Target sequence, an Activator of Hsp90 ATPase homologue 1/2-like C-terminal domain-containing protein from Actinomycetes: MIRTGKLSVALPPKEAFRLFTPLGEREWVDHWEPHFPDPVEDDSAPGTVFQTTGHGGTTTWVVVDREPGRRVRYARIAQGTAGTVEVVLDEAEGGSEVTVTYELTALTEDARPELAGFAEHYPEFLREWHDAIARIT

Starting binder sequence, a nanobody: QVQLQESGGGLVQAGGSLRLSCTTSGFTDVLNLMSWFRQAPGEEREFVGRIEIDSGTTRYADSVKGRFTISRDNAKNTFYLQMNSLKTEDTAVYYCAAFSYFYLEDYWGQGTQVTVSS

The site combines helices and loops. The target's helices present acidic Asp110, Glu114 and Glu128 along with Pro113, Phe118 and His121, its loops supply His31 and His55, and its strands add Arg76 and Tyr102. The nanobody meets this surface with its three variable loops, CDR1 to CDR3, and part of its framework. Residues are numbered sequentially along each chain, not by an antibody scheme.

Nothing here has been measured: the structures and all effects on binding are a model's predictions. Each round makes one change to the parent, the best design up to that point.

## Round 1: position 103

What happens with asparagine in place of Tyr103, in the binder's CDR3?

Prediction: The variant is a poorer predicted binder, and the parent stays. Tyr103 lies against the target's Asp30, His31, Gly54 and His55, and hydrogen-bonds to His55, Arg76 and the Asp30 backbone. With asparagine, the model cannot place the binder reliably. Asparagine can form hydrogen bonds too, but probably lacks the reach and broad surface of the ring.

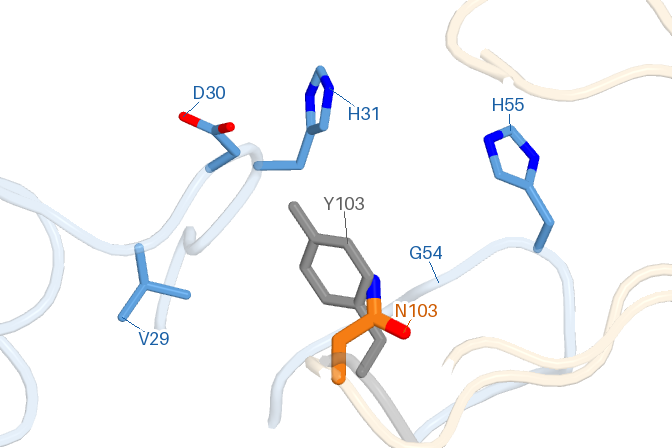
Asparagine in place of Tyr103 near target Asp30, His31 and His55, with the old side chain gray, the new one orange and target residues blue. In every panel, a dashed line is a polar contact in that particular model; the text follows the consensus of the predictions, so the two can differ.

## Round 2: position 99

How does the binder fare with valine in place of Phe99, also in CDR3?

Prediction: Predicted affinity is far lower, so phenylalanine remains. Its ring rests against the target's Glu114, whereas the valine variant has no dependable modelled position on the target. Both side chains are hydrophobic, which suggests that size and shape matter here.

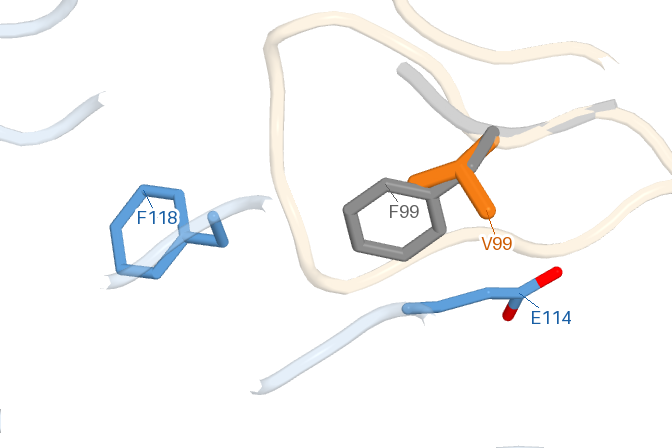
Valine in place of Phe99, overlaid on the parent's pose beside target Glu114 and Phe118.

## Round 3: position 103

What about alanine in place of the binder's Tyr103?

Prediction: This variant comes out far behind in the prediction and is set aside. How it would sit on the target is uncertain. A methyl group can replace neither the ring's packing against the target's His31 and His55 loops nor the hydroxyl's hydrogen bonding. That may be why alanine costs more than asparagine, which retains some bulk and polarity.

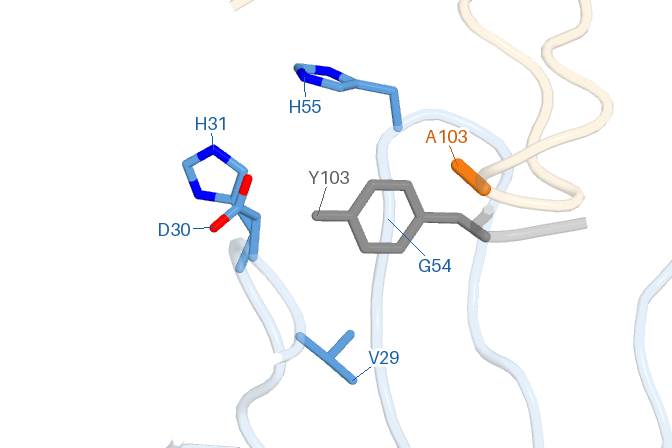
Alanine in place of Tyr103, with target Asp30, His31, Gly54 and His55.

## Round 4: position 107

What does serine in place of Tyr107 do at the end of the binder's CDR3?

Prediction: It is predicted to impair binding, and tyrosine is kept. Tyr107 leans on the target's His55, while the serine variant yields no trustworthy arrangement of the complex. Serine preserves a hydroxyl but gives up the ring, so aromatic contact with the histidine is the likely loss.

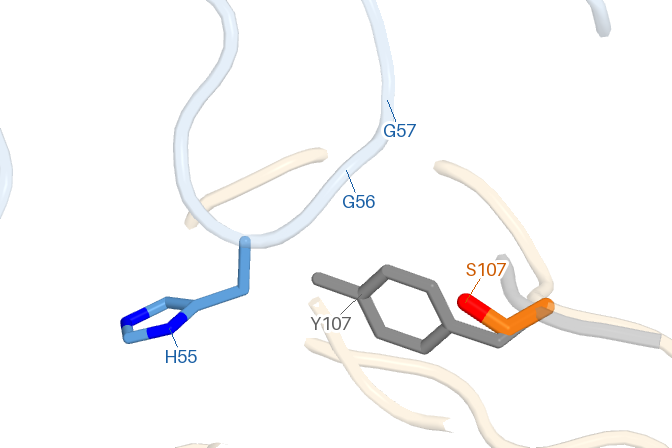
Serine in place of Tyr107, overlaid on the parent's pose near target His55, Gly56 and Gly57.

## Round 5: position 101

How does leucine in place of Tyr101, in CDR3, compare with the parent?

Prediction: It scores far below the parent, which stands. Tyr101 covers the target helix at Gly117, Phe118 and His121 and hydrogen-bonds to that histidine. The model gives no reliable placement for the variant. Because glycine has no side chain, it leaves a flat patch on a helix, which a ring plausibly covers better than branched leucine.

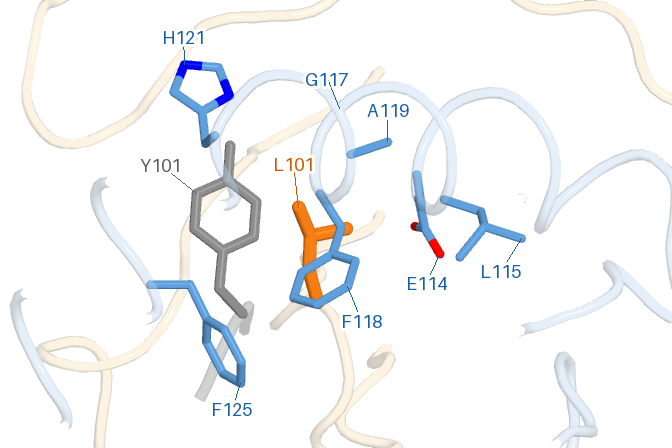
Leucine in place of Tyr101, overlaid on the parent's pose by target Gly117, Phe118 and His121.

## Round 6: position 59

In the binder's CDR2, what follows from tyrosine in place of Arg59?

Prediction: Predicted affinity is higher, and this variant becomes the parent. Arg59 forms a salt bridge with the target's Glu120, while tyrosine makes no consistent target contact. Elsewhere, binder Phe102 gains contact with target Phe125, binder Arg45 stops packing against target Asp110, and binder Arg50 loses its hydrogen bond to the target's Pro113 backbone. These shifts do not clearly explain the gain.

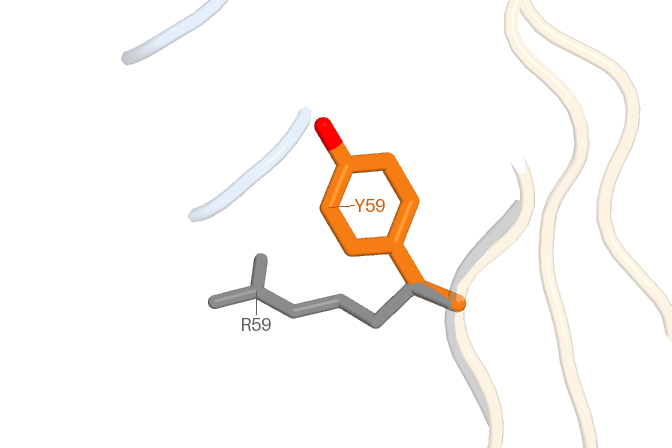
Tyrosine in place of Arg59, with the earlier binder overlaid on the variant's pose and no target residue near enough to draw.

## Round 7: position 50

Staying in CDR2, what is the effect of threonine in place of Arg50?

Prediction: The change is predicted to impair binding and is dropped. Arg50 touches the target's Pro113, but threonine has no lasting contact with the target. Arginine offers a long hydrocarbon stem as well as a charge, and threonine is probably too short to reach the proline.

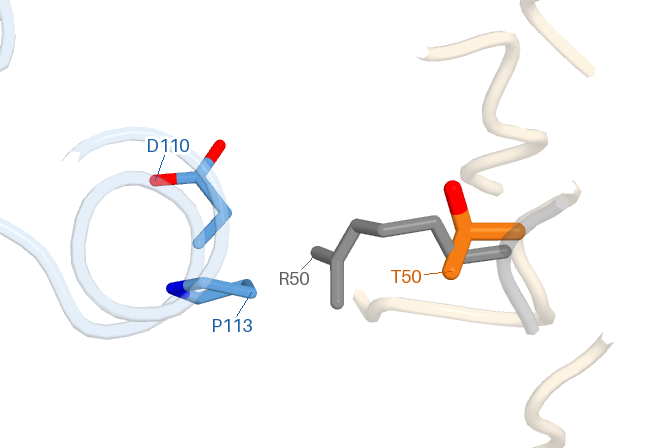
Threonine in place of Arg50, with target Asp110 and Pro113.

## Round 8: position 102

What happens with arginine in place of the binder's Phe102, in CDR3?

Prediction: The variant is a better predicted binder, and Arg102 is carried forward. Phenylalanine sits against the target's Phe125, Glu128 and Trp129. Arginine gives up the aromatic neighbours but stays against Glu128 and forms a salt bridge with it. Pairing with that acid appears to be worth more than the lost ring contacts.

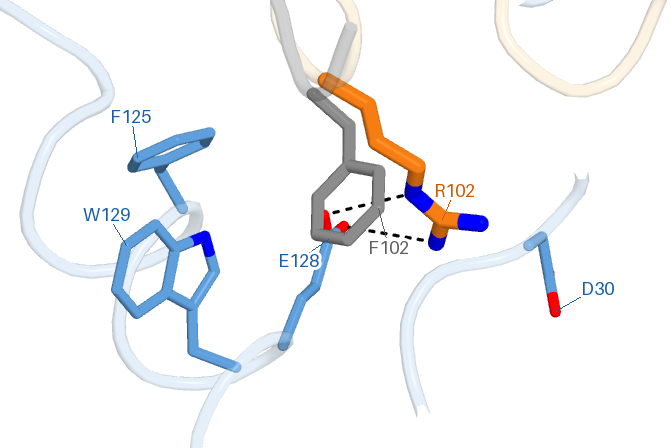
Arginine in place of Phe102, with target Phe125, Glu128 and Trp129.

## Round 9: position 106

How does the design respond to arginine in place of Asp106, in CDR3?

Prediction: It comes out far ahead in the prediction and takes over as parent. Asp106 holds a negative charge close to the target's Glu114, whereas arginine forms salt bridges with both Asp110 and Glu114. Turning repulsion into attraction is the likely reason, and it seems to outweigh the loss of binder Tyr103's packing and binder Glu105's hydrogen bond at target His55.

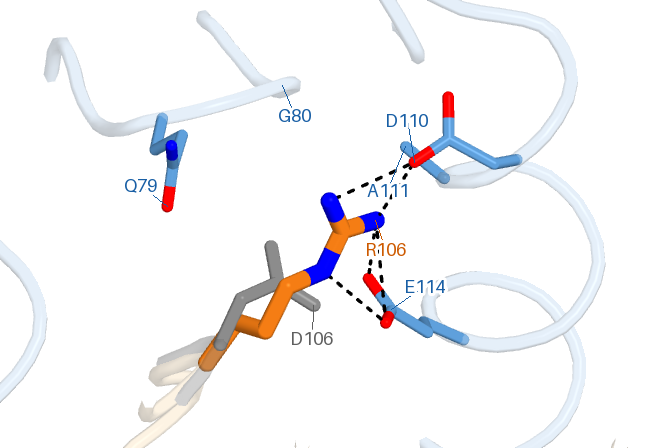
Arginine in place of Asp106, with target Gln79, Asp110 and Glu114.

## Round 10: position 33

What does aspartate in place of Leu33 do in the binder's CDR1?

Prediction: Predicted affinity is much lower, so leucine stays. Leu33 rests on the target's Glu114, and aspartate keeps no steady hold on the target. Binder Arg102 also loses its packing against target Glu128, although binder Arg106 and Tyr107 gain contacts. The change probably sacrifices a useful nonpolar fit while bringing negative charge toward an acidic patch.

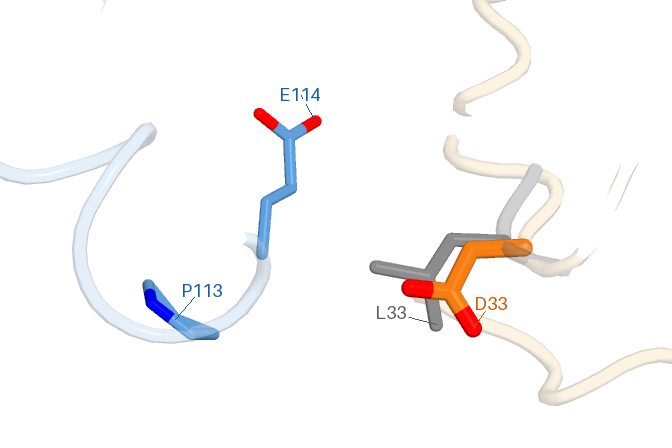
Aspartate in place of Leu33, with target Pro113 and Glu114.

## Round 11: position 106

What is the result of serine in place of the binder's Arg106?

Prediction: The variant scores far below the parent, and arginine is retained. The salt bridges to target Asp110 and Glu114 give way to a hydrogen bond with Glu114. Contacts return elsewhere, including a salt bridge from binder Arg45 to target Asp110, without making up the difference. This suggests that arginine contributes attraction of its own, beyond removing aspartate's repulsion.

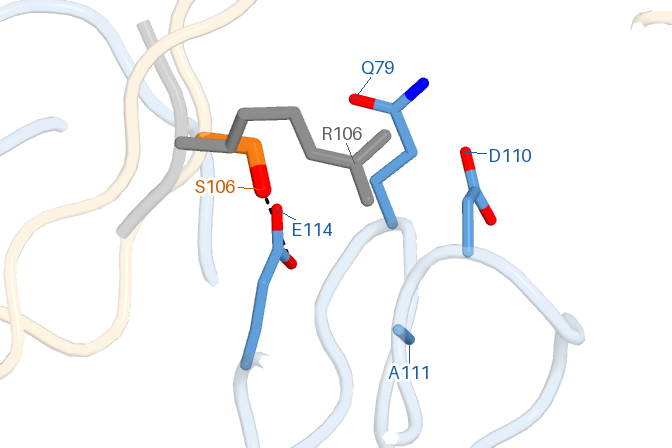
Serine in place of Arg106, with target Gln79, Asp110 and Glu114.

## Round 12: position 99

How does tyrosine in place of the binder's Phe99 compare?

Prediction: Predicted affinity is about the same, and the parent is unchanged. Either ring lies against the target's Glu114, and the added hydroxyl finds no new partner on the target. Read alongside valine, this points to the aromatic ring as the useful feature.

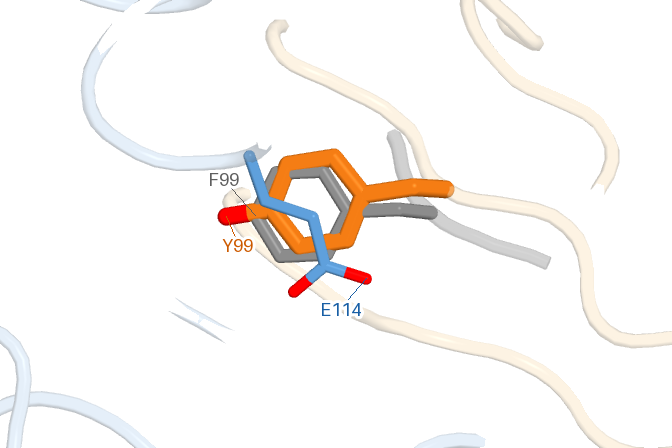
Tyrosine in place of Phe99, beside target Glu114.

## Round 13: position 104

What follows from methionine in place of the binder's Leu104, in CDR3?

Prediction: The variant is a poorer predicted binder and is not kept. Leucine nestles among the target's Arg76, Tyr102, Leu104 and Phe118. Methionine preserves the backbone hydrogen bond to Arg76 but packs only against Phe118, and binder Arg106 trades its salt bridge with target Asp110 for a hydrogen bond. Branched leucine seems to fill this pocket better than a slender, flexible chain.

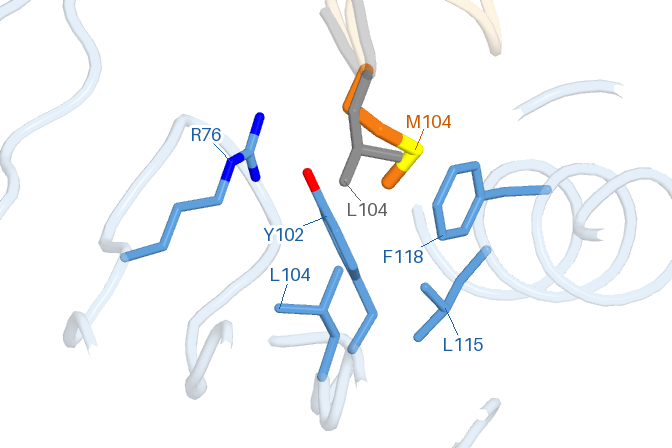
Methionine in place of binder Leu104, with the target's Arg76, Tyr102, Leu104 and Phe118.

## Round 14: position 104

What about tryptophan in place of the binder's Leu104?

Prediction: It falls far behind in the prediction, leaving leucine in the design. Tryptophan extends to the target's Thr81, Glu114, Leu115 and Phe125, but loses target Tyr102 and the backbone hydrogen bond to Arg76. Binder Phe27 also leaves target His31. The bulky ring may push the binder out of register, so touching more of the target need not mean fitting it better.

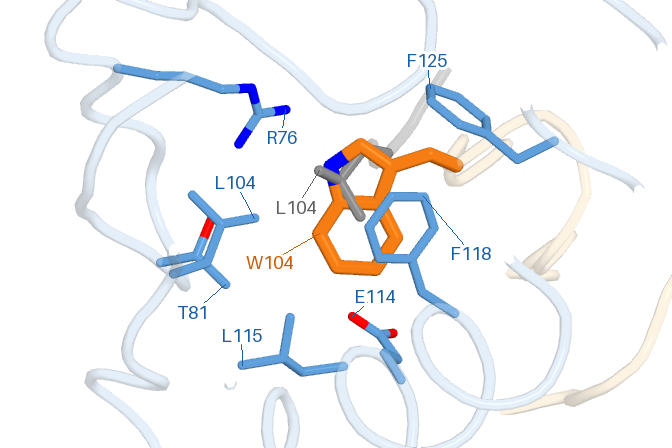
Tryptophan in place of binder Leu104, with target Arg76, Thr81, Leu115, Phe118 and Phe125.

## Round 15: position 27

In the binder's CDR1, what is the effect of tryptophan in place of Phe27?

Prediction: The variant scores about level with the parent, so phenylalanine stays. Both rings contact the target's His31. Binder Arg45 and Arg106 gain polar contacts with target Asp110, while binder Arg102 loses packing against target Glu128. There appears to be room for the larger ring but no net benefit.

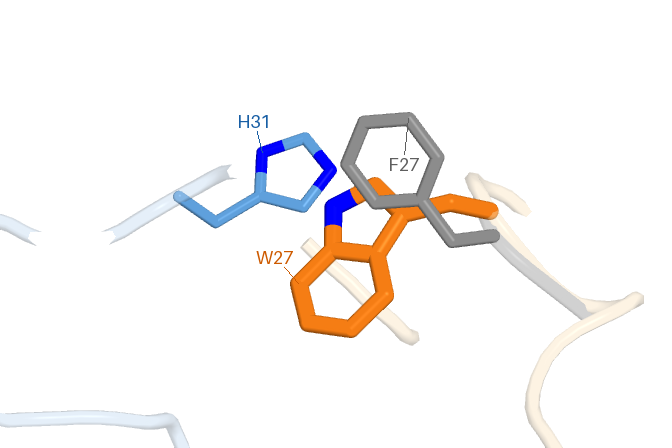
Tryptophan in place of Phe27, beside target His31.

## Round 16: position 33

How does the binder fare with arginine in place of Leu33, in CDR1?

Prediction: The change is predicted to impair binding greatly, and the parent stands. Arginine keeps the contact with target Glu114, adds packing against Pro113 and hydrogen-bonds to that proline's backbone, so the contacts do not explain the loss. Since aspartate also fares badly, this position may need a compact nonpolar side chain and tolerate neither charge.

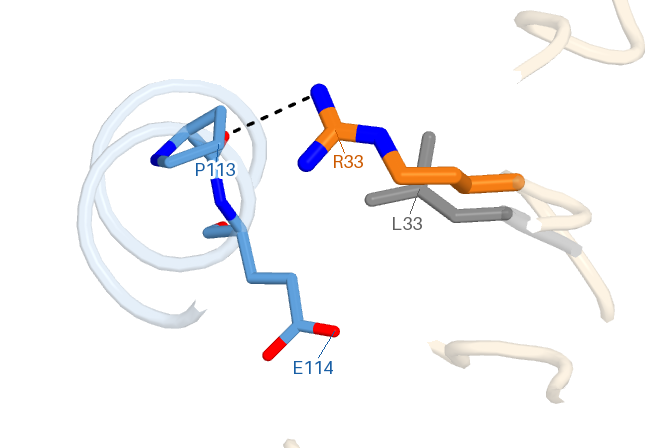
Arginine in place of Leu33, with target Pro113 and Glu114.

## The resulting design

The best design is the one from round 9, with tyrosine in place of Arg59, arginine in place of Phe102 and arginine in place of Asp106. Its predicted affinity is far higher than that of the starting binder, and its interface is modelled with confidence.

Its sequence: QVQLQESGGGLVQAGGSLRLSCTTSGFTDVLNLMSWFRQAPGEEREFVGRIEIDSGTTYYADSVKGRFTISRDNAKNTFYLQMNSLKTEDTAVYYCAAFSYRYLERYWGQGTQVTVSS

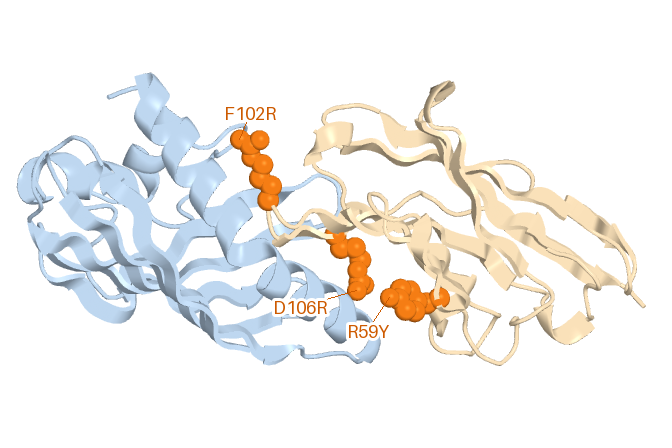
The whole complex, with the target pale blue, the binder pale orange and the side chains that differ from the start as orange spheres.

## What this target wants

The predictions favor positive charge at particular places facing the target's acids. Binder Arg106, paired with target Asp110 and Glu114, brings the largest gain, and binder Arg102 adds to it opposite target Glu128. Aspartate or serine at 106 is strongly disfavored.

They also favor aromatic rings in the binder's CDR3: phenylalanine or tyrosine at 99 against target Glu114, tyrosine at 101 over target Gly117, Phe118 and His121, and tyrosine at 107 against target His55. Tyrosine is preferred at 103 in the starting binder, although its contacts do not persist in the final model. Every smaller, nonaromatic replacement tried at these positions lowers predicted affinity.

Elsewhere on the binder, the predictions favor leucine at 104 in the pocket by target Arg76 and Phe118, leucine at 33 against target Glu114, and the reach of arginine at 50 toward target Pro113. Tyrosine is preferred to arginine at 59 for unclear reasons, and 27 accepts phenylalanine or tryptophan. They argue against methionine or tryptophan at 104, and against either charge at 33, even though an acidic target residue lies beside it.